The target was the ribonuclease P protein component from Verrucomicrobiota.

Target sequence: MSACADLDFPRARRLTRPAEFVRVKRDGRTEKGRLLTLGALVVADSLRFRAGFVTSKRVGGAVVRNRIRRQLREIVRRHQGELRDGVWLVVVARPAAARVGLGALEDEWLRLATRASILAARWPD

Starting minibinder: DEELEELIDEMLGYYVDFEGEDGEFEENVFYKILIAAKKKLDEMSEEEKEELKELLKTLKDWANQ

This is the structural model for those sequences.
């Protein structure tokens, strides 16, 4: 009897989604920069993209980590229409990310996303 | 499982957000999952424990790169 799979706790669904983080690490591409590490896996062209964000206490205190998370979420949301279909994306903030602004994070995210080959061939004028 | 409990305690200091199909980020979902797992450790199946260990080790590896 699998009590966790049948219970009201959404952990079983979240553990399934966390297992997708494992799959991205194992089967996907990892691109590293000074500010960010980007993990990316193309799973299927017909699926919506999915994103996860990771910051450790090494990046800073809670206020700093919340700021970085908000900035990274905004960058991904700004560019989600440029992502290939079916991309699972994990964005990891490195400690240096705490000392830069949104523009530097966005520039690096774009460089890493380009190197990971997860952008569709659509660029703004 | 002493290894899993130690991993949970360590990873409580990490912050992981996941955006799923519902399109909403839930702050502290990872924290809540870890706290719930710690409370139910004796009730978890061996499969569930192994899945959680694998996840936590993977996230730790990523965060330390």
């Amino acid at each position: 009897m699998s009590a966790c799979a049948d219970l009201d706790f959404p952990r079983a669904r979240r553990l399934t989604r966390p297992a997708e983080f494992v799959r991205v690490k194992r089967d996907g591409r990892t691109e590293k920069g000074r500010l960010l590490t980007l993990g990316a896996l193309v799973v299927a062209d017909s699926l919506r993209f999915r994103a996860g964000f990771v910051t450790s206490k090494r990046v800073g205190g809670a206020v700093v980590r919340n700021r970085i998370r908000r900035q990274l979420r905004e960058i991904v949301r700004r560019h989600q229409g440029e992502l290939r279909d079916g991309v699972w994306l994990v964005v990891v903030a490195r400690p240096a990310a705490a000392r830069v602004g949104l523009g530097a994070l966005e520039d690096e995210w774009l460089r890493l996303a380009t190197r990971a080959s997860i952008l569709a061939a659509r660029w703004p004028d | 499982d002493e290894e899993l409990e130690e991993l949970i305690d360590e990873m409580l200091g990490y912050y992981v957000d996941f955006e799923g199909e519902d399109g909403e980020f839930e702050e502290n979902v990872f924290y809540k999952i870890l706290i719930a797992a710690k409370k139910k450790l004796d009730e978890m199946s061996e499969e569930e424990k192994e899945e959680l260990k694998e996840l936590l080790k993977t996230l730790k590896d990523w965060a330390n790169q």

Every structure and binding change here was predicted by computer, not measured at the bench.

## Step 1: Tyr15Asp and Ala36Glu

Tyr15Asp with Ala36Glu probably left predicted binding as tight as in the starting design, our current lead. On the binder's first strand, aspartate kept tyrosine's backbone hydrogen bond to target Thr55 and added salt bridges to target Arg65 and Arg69. Position 36, in the second helix, made no lasting contact either way, and the binder shifted.

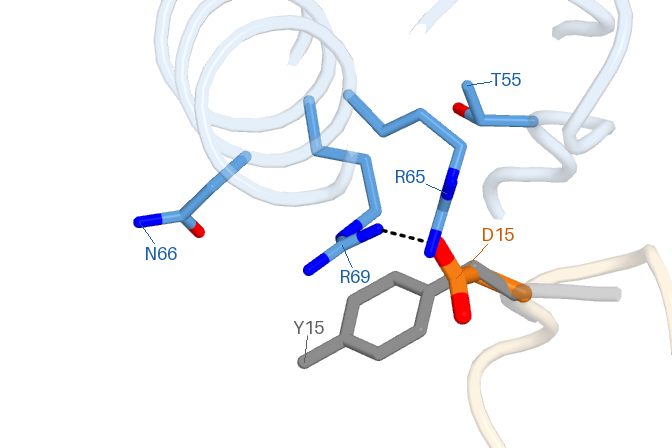
Tyr15Asp near target Thr55, Arg65 and Arg69, with the old side chain gray, the new one orange and target residues blue. Here and below, any dashes link polar atoms that lie close in one sampled model; the description keeps to bonds found in a majority of the models.

## Step 2: Tyr15Asp

Carrying Tyr15Asp alone, the binder matched the current lead in predicted binding. Both salt bridges formed again, so aspartate complemented these arginines but brought no clear benefit in this design, even without Ala36Glu.

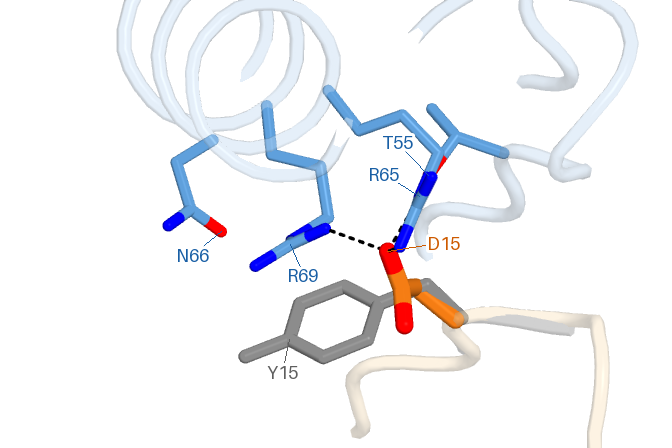
Tyr15Asp beside target Thr55, Arg65, Asn66 and Arg69.

## Step 3: Met44Glu and Asn64Glu

After Met44Glu and Asn64Glu, the binder was predicted to hold on about as tightly as the current lead. Loop position 44, previously unengaged, formed salt bridges with target Arg11 and Arg14, while position 64 in the third helix lost its hydrogen bond to target Arg58. Gain and loss may have cancelled.

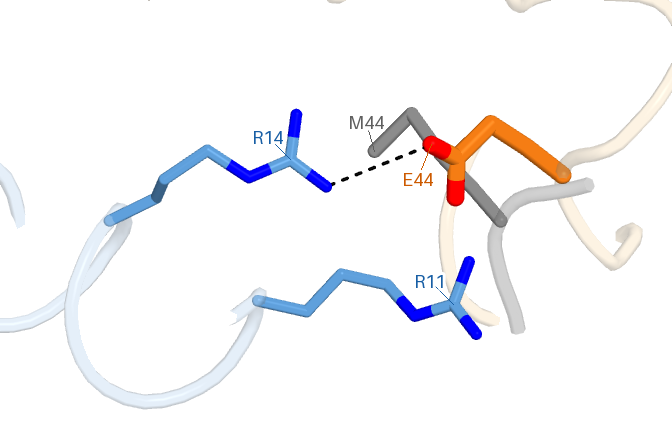
Met44Glu with target Arg11 and Arg14.

## Step 4: Phe25Lys and Leu55Val

Modelled binding by the Phe25Lys, Leu55Val variant resembled that of the current lead. On the second strand, phenylalanine had rested against target Phe53, Arg73 and Arg77; lysine found no steady partner. In the third helix, valine kept leucine's contacts with target Pro18 and Val22. The binder shifted, and the contacts did not explain why losing the ring was tolerated.

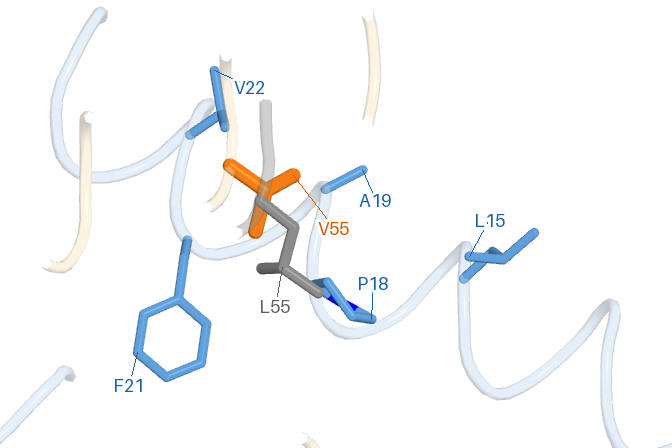
Leu55Val near target Pro18, Phe21 and Val22.

## Step 5: Asp17Gln

With Asp17Gln, predicted binding came out weaker than for the current lead. This first-strand aspartate had made a backbone hydrogen bond to target Phe53 and salt bridges to target Arg69 and Arg73. Neutral glutamine cannot form salt bridges, a plausible cause, though the variant could not be placed reliably.

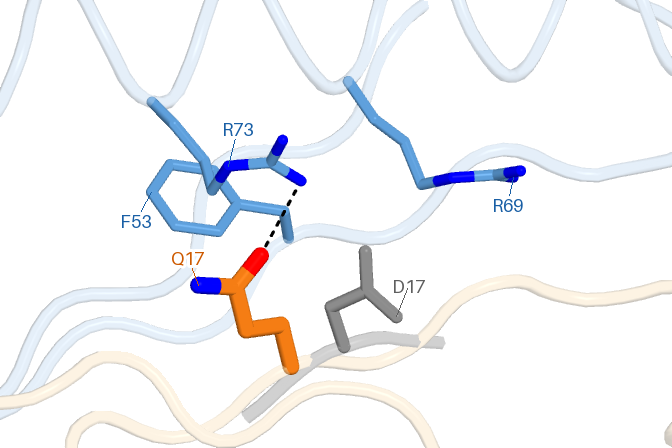
Asp17Gln with target Phe53, Arg69 and Arg73.

## Step 6: Glu48Lys and Leu55Phe

Glu48Lys with Leu55Phe probably left computed binding level with the current lead. In the third helix, lysine gave up glutamate's contact with target Cys4, while the larger phenylalanine reached target Phe21 as well as Pro18 and Val22. The binder moved and traded contacts elsewhere, perhaps offsetting the extra packing.

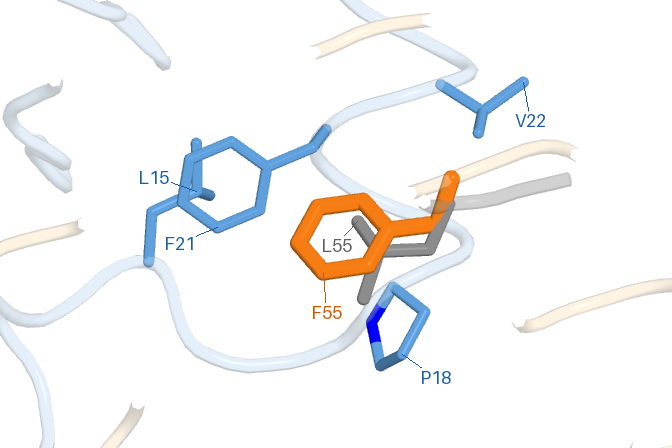
Leu55Phe among target Leu15, Pro18, Phe21 and Val22.

## Step 7: Leu52Met and Leu55Met

The binder carrying Leu52Met and Leu55Met matched the current lead in expected affinity. Third-helix position 52 lost a glancing contact with target Leu15, while position 55 still met target Pro18 and Val22 despite a shifted pose. That patch seemed to accept several hydrophobic shapes. The starting design remained the current lead.

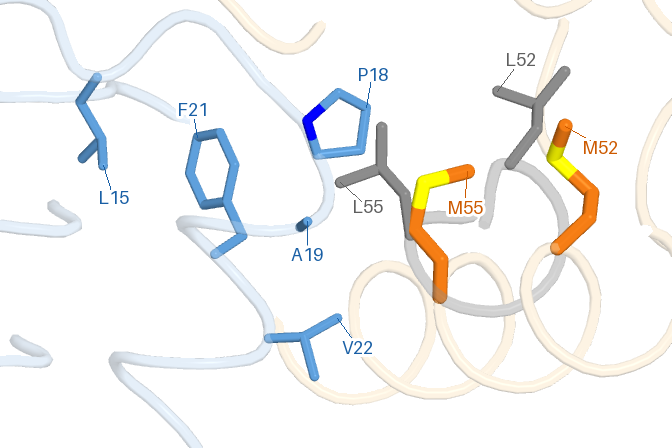
Leu52Met and Leu55Met near target Leu15, Pro18 and Val22.

## Step 8: Glu19Met and Glu51Ala

After Glu19Met and Glu51Ala, the binder was predicted to hold on more tightly than the current lead, and both were carried forward. On the first strand, methionine kept the backbone hydrogen bond to target Ala51 and added packing against target Phe49. Nearby, binder Glu21 gained a salt bridge to target Arg48. The binder's own position 51, in the third helix, made no steady contact before or after. Hydrophobic packing may have helped, but neither mutation was tested alone.

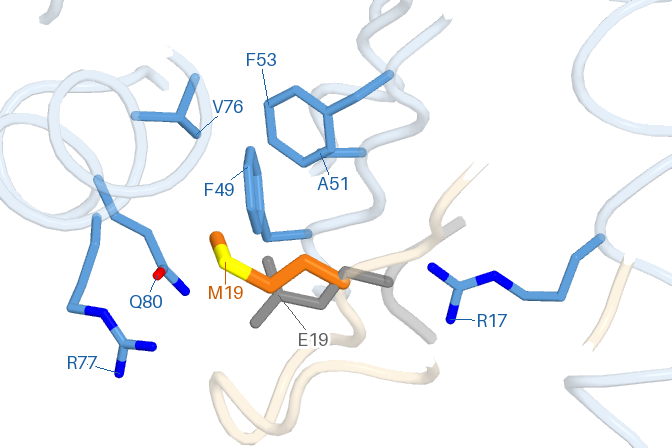
Glu19Met with target Phe49, Ala51, Phe53 and Arg77.

## Step 9: Phe18Asn and Ala51Leu

Predicted binding by the Phe18Asn, Ala51Leu variant trailed far behind that of the current lead. First-strand Phe18 had lain against target Arg17, Pro18 and Phe21, whereas binder Ala51 had no stable partner. Replacing the ring with a small polar group was the likelier cause, but the mutations came together and no trustworthy pose emerged.

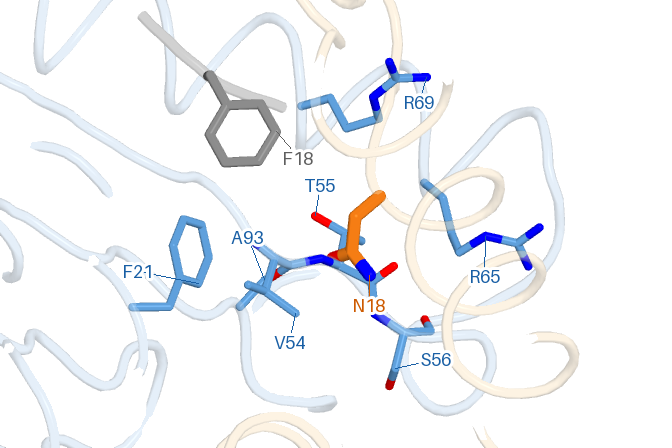
Phe18Asn laid onto the earlier design's pose, with target residues including Phe21, Val54 and Thr55.

## Step 10: Tyr15Asp

With Tyr15Asp, computed binding this time came out stronger than for the current lead, and the mutation was kept. Tyrosine had leaned on target Arg65 and Arg69; aspartate formed salt bridges with both and preserved the backbone bond to target Thr55. Elsewhere, binder Phe30 gained contact with target Phe21. The same bridges had brought no gain in steps 1 and 2, so the benefit apparently depended on the mutations from step 8, for reasons the contacts left unclear.

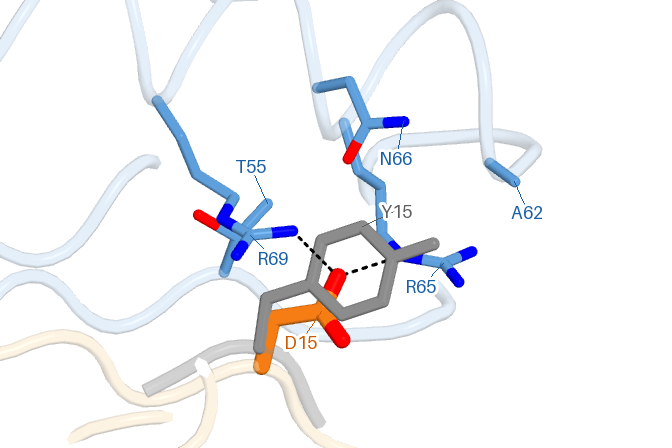
Tyr15Asp facing target Thr55, Arg65 and Arg69.

## Step 11: Trp62Phe

Trp62Phe probably tightened predicted binding relative to the current lead, and it was carried forward. In the third helix, phenylalanine retained tryptophan's contacts with target Lys25, Gly39, Val90 and Val92, but dropped those with Val24 and Thr37. The smaller ring may have fitted this largely nonpolar surface more comfortably.

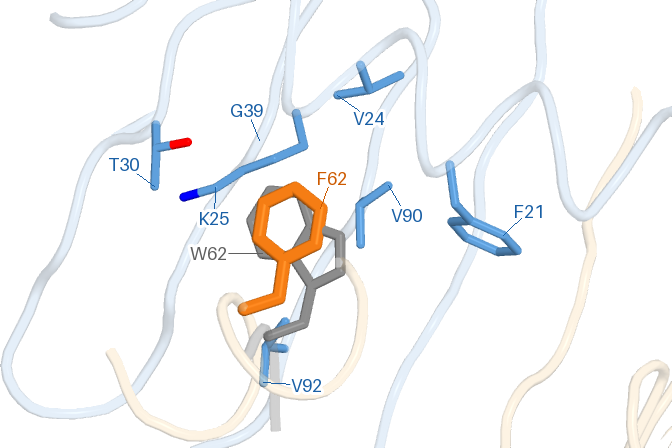
Trp62Phe among target Val24, Lys25, Gly39, Val90 and Val92.

## Step 12: Phe25Ala

Carrying Phe25Ala, the binder underperformed the current lead in modelled binding. Alanine still touched target Arg73 from the second strand but no longer reached target Phe53. Aromatic packing may have mattered in this design, although the starting binder had tolerated losing the ring in step 4.

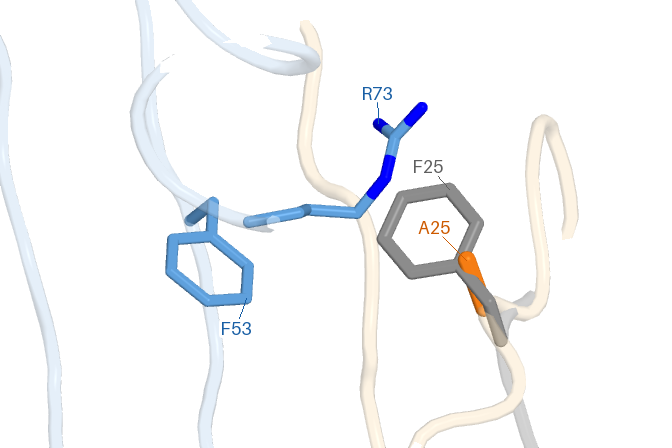
Phe25Ala beside target Phe53 and Arg73.

## Step 13: Tyr14Met and Leu55Val

After Tyr14Met and Leu55Val, the binder was expected to hold on more loosely than the current lead. First-strand tyrosine had covered target Val54 and Ser56, while methionine met only Ser56. Valine preserved the contacts with target Pro18 and Val22. Suspicion therefore fell on the lost ring, though this step could not separate the two mutations.

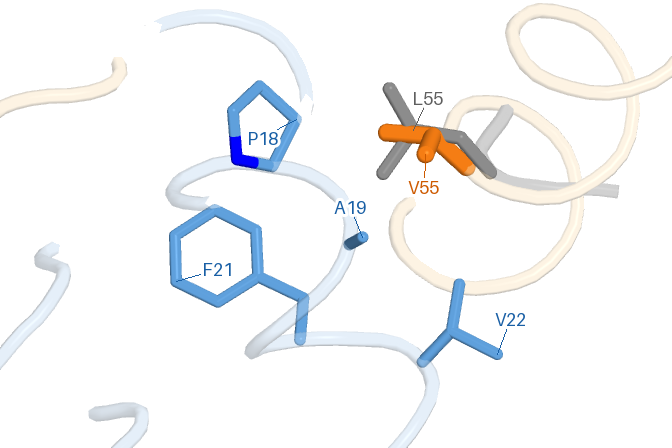
Leu55Val with target Pro18, Ala19, Phe21 and Val22.

## Step 14: Val29Glu

Computed binding by the Val29Glu variant trailed that of the current lead. This loop valine had no steady contact, and glutamate gained a salt bridge to target Arg11. However, neighbouring binder Phe30 lost its packing against target Pro18 and Phe21, and binder Phe18 left target Arg50. Those losses may have outweighed the new charge pair.

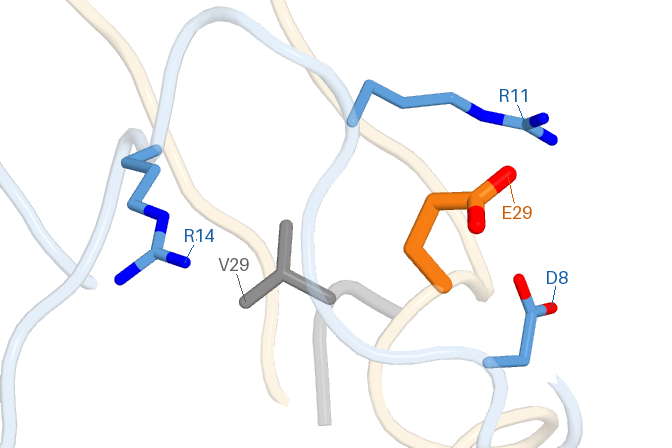
Val29Glu near target Asp8, Arg11 and Arg14.

## Step 15: Leu55Val

With Leu55Val alone, predicted binding came out about equal to the current lead, so leucine stayed. The shorter side chain still reached target Pro18 and Val22. That tolerance pointed to Tyr14Met as the likely liability in step 13.

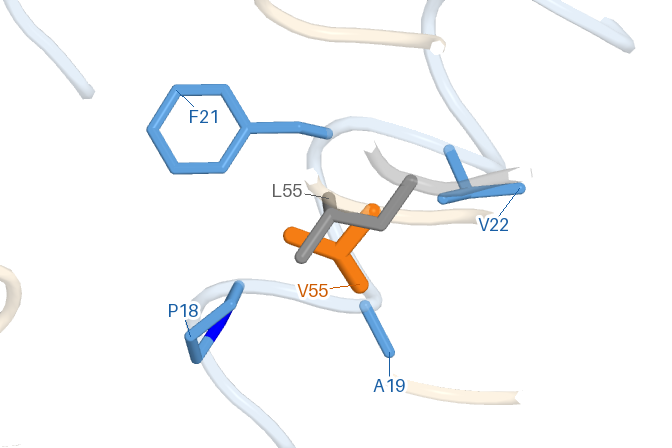
Leu55Val beside target Pro18, Phe21 and Val22.

## Step 16: Glu50Ala and Ala63Trp

Glu50Ala with Ala63Trp probably made modelled binding tighter than in the current lead, and both third-helix mutations were kept. Binder Ala63 had only grazed target Arg58 and Val92; tryptophan spread across target Phe21, Val54 and Val92. Position 50 had no persistent contact in either form. Covering that hydrophobic patch was a plausible explanation, though the gain belonged to the pair.

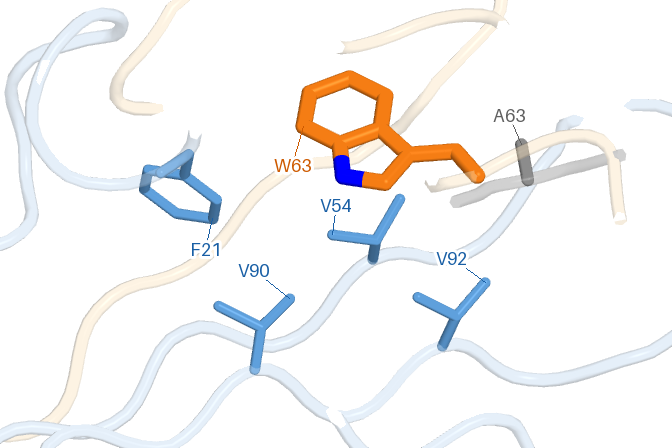
Ala63Trp among target Phe21, Val54, Val90 and Val92.

## What this target wanted

The best design came from step 16 and was predicted to bind far better than the start, with a confidently modelled interface. It carried Tyr15Asp, Glu19Met, Glu50Ala, Glu51Ala, Trp62Phe and Ala63Trp.

Final sequence: DEELEELIDEMLGYDVDFMGEDGEFEENVFYKILIAAKKKLDEMSEEEKAALKELLKTLKDFWNQ

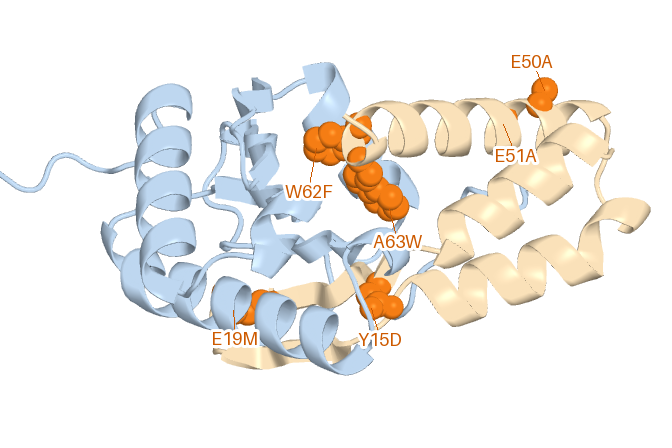
The final complex, with the target pale blue, the binder pale orange and side chains that differ from the start as orange spheres.

The predictions favored a first strand that paired with the target's backbone and offered Asp15 and Asp17 to its arginines around Arg69. They also favored aromatic rings at binder positions 14 and 18, and at 25 in the later design. Hydrophobic Met19, adopted alongside Glu51Ala, ended up against target Phe53, Arg73 and Arg77.

On the binder's third helix, they favored phenylalanine at 62 and, together with Glu50Ala, tryptophan at 63, covering the nonpolar surface around target Phe21, Val90 and Val92. Binder position 55 accepted every hydrophobic residue tried.

The predictions argued against neutralizing binder Asp17, removing the rings on its strands, or gaining a salt bridge at position 29 at the expense of nearby packing. They also suggested that a neutral mutation could be worth retrying once the surrounding design had changed.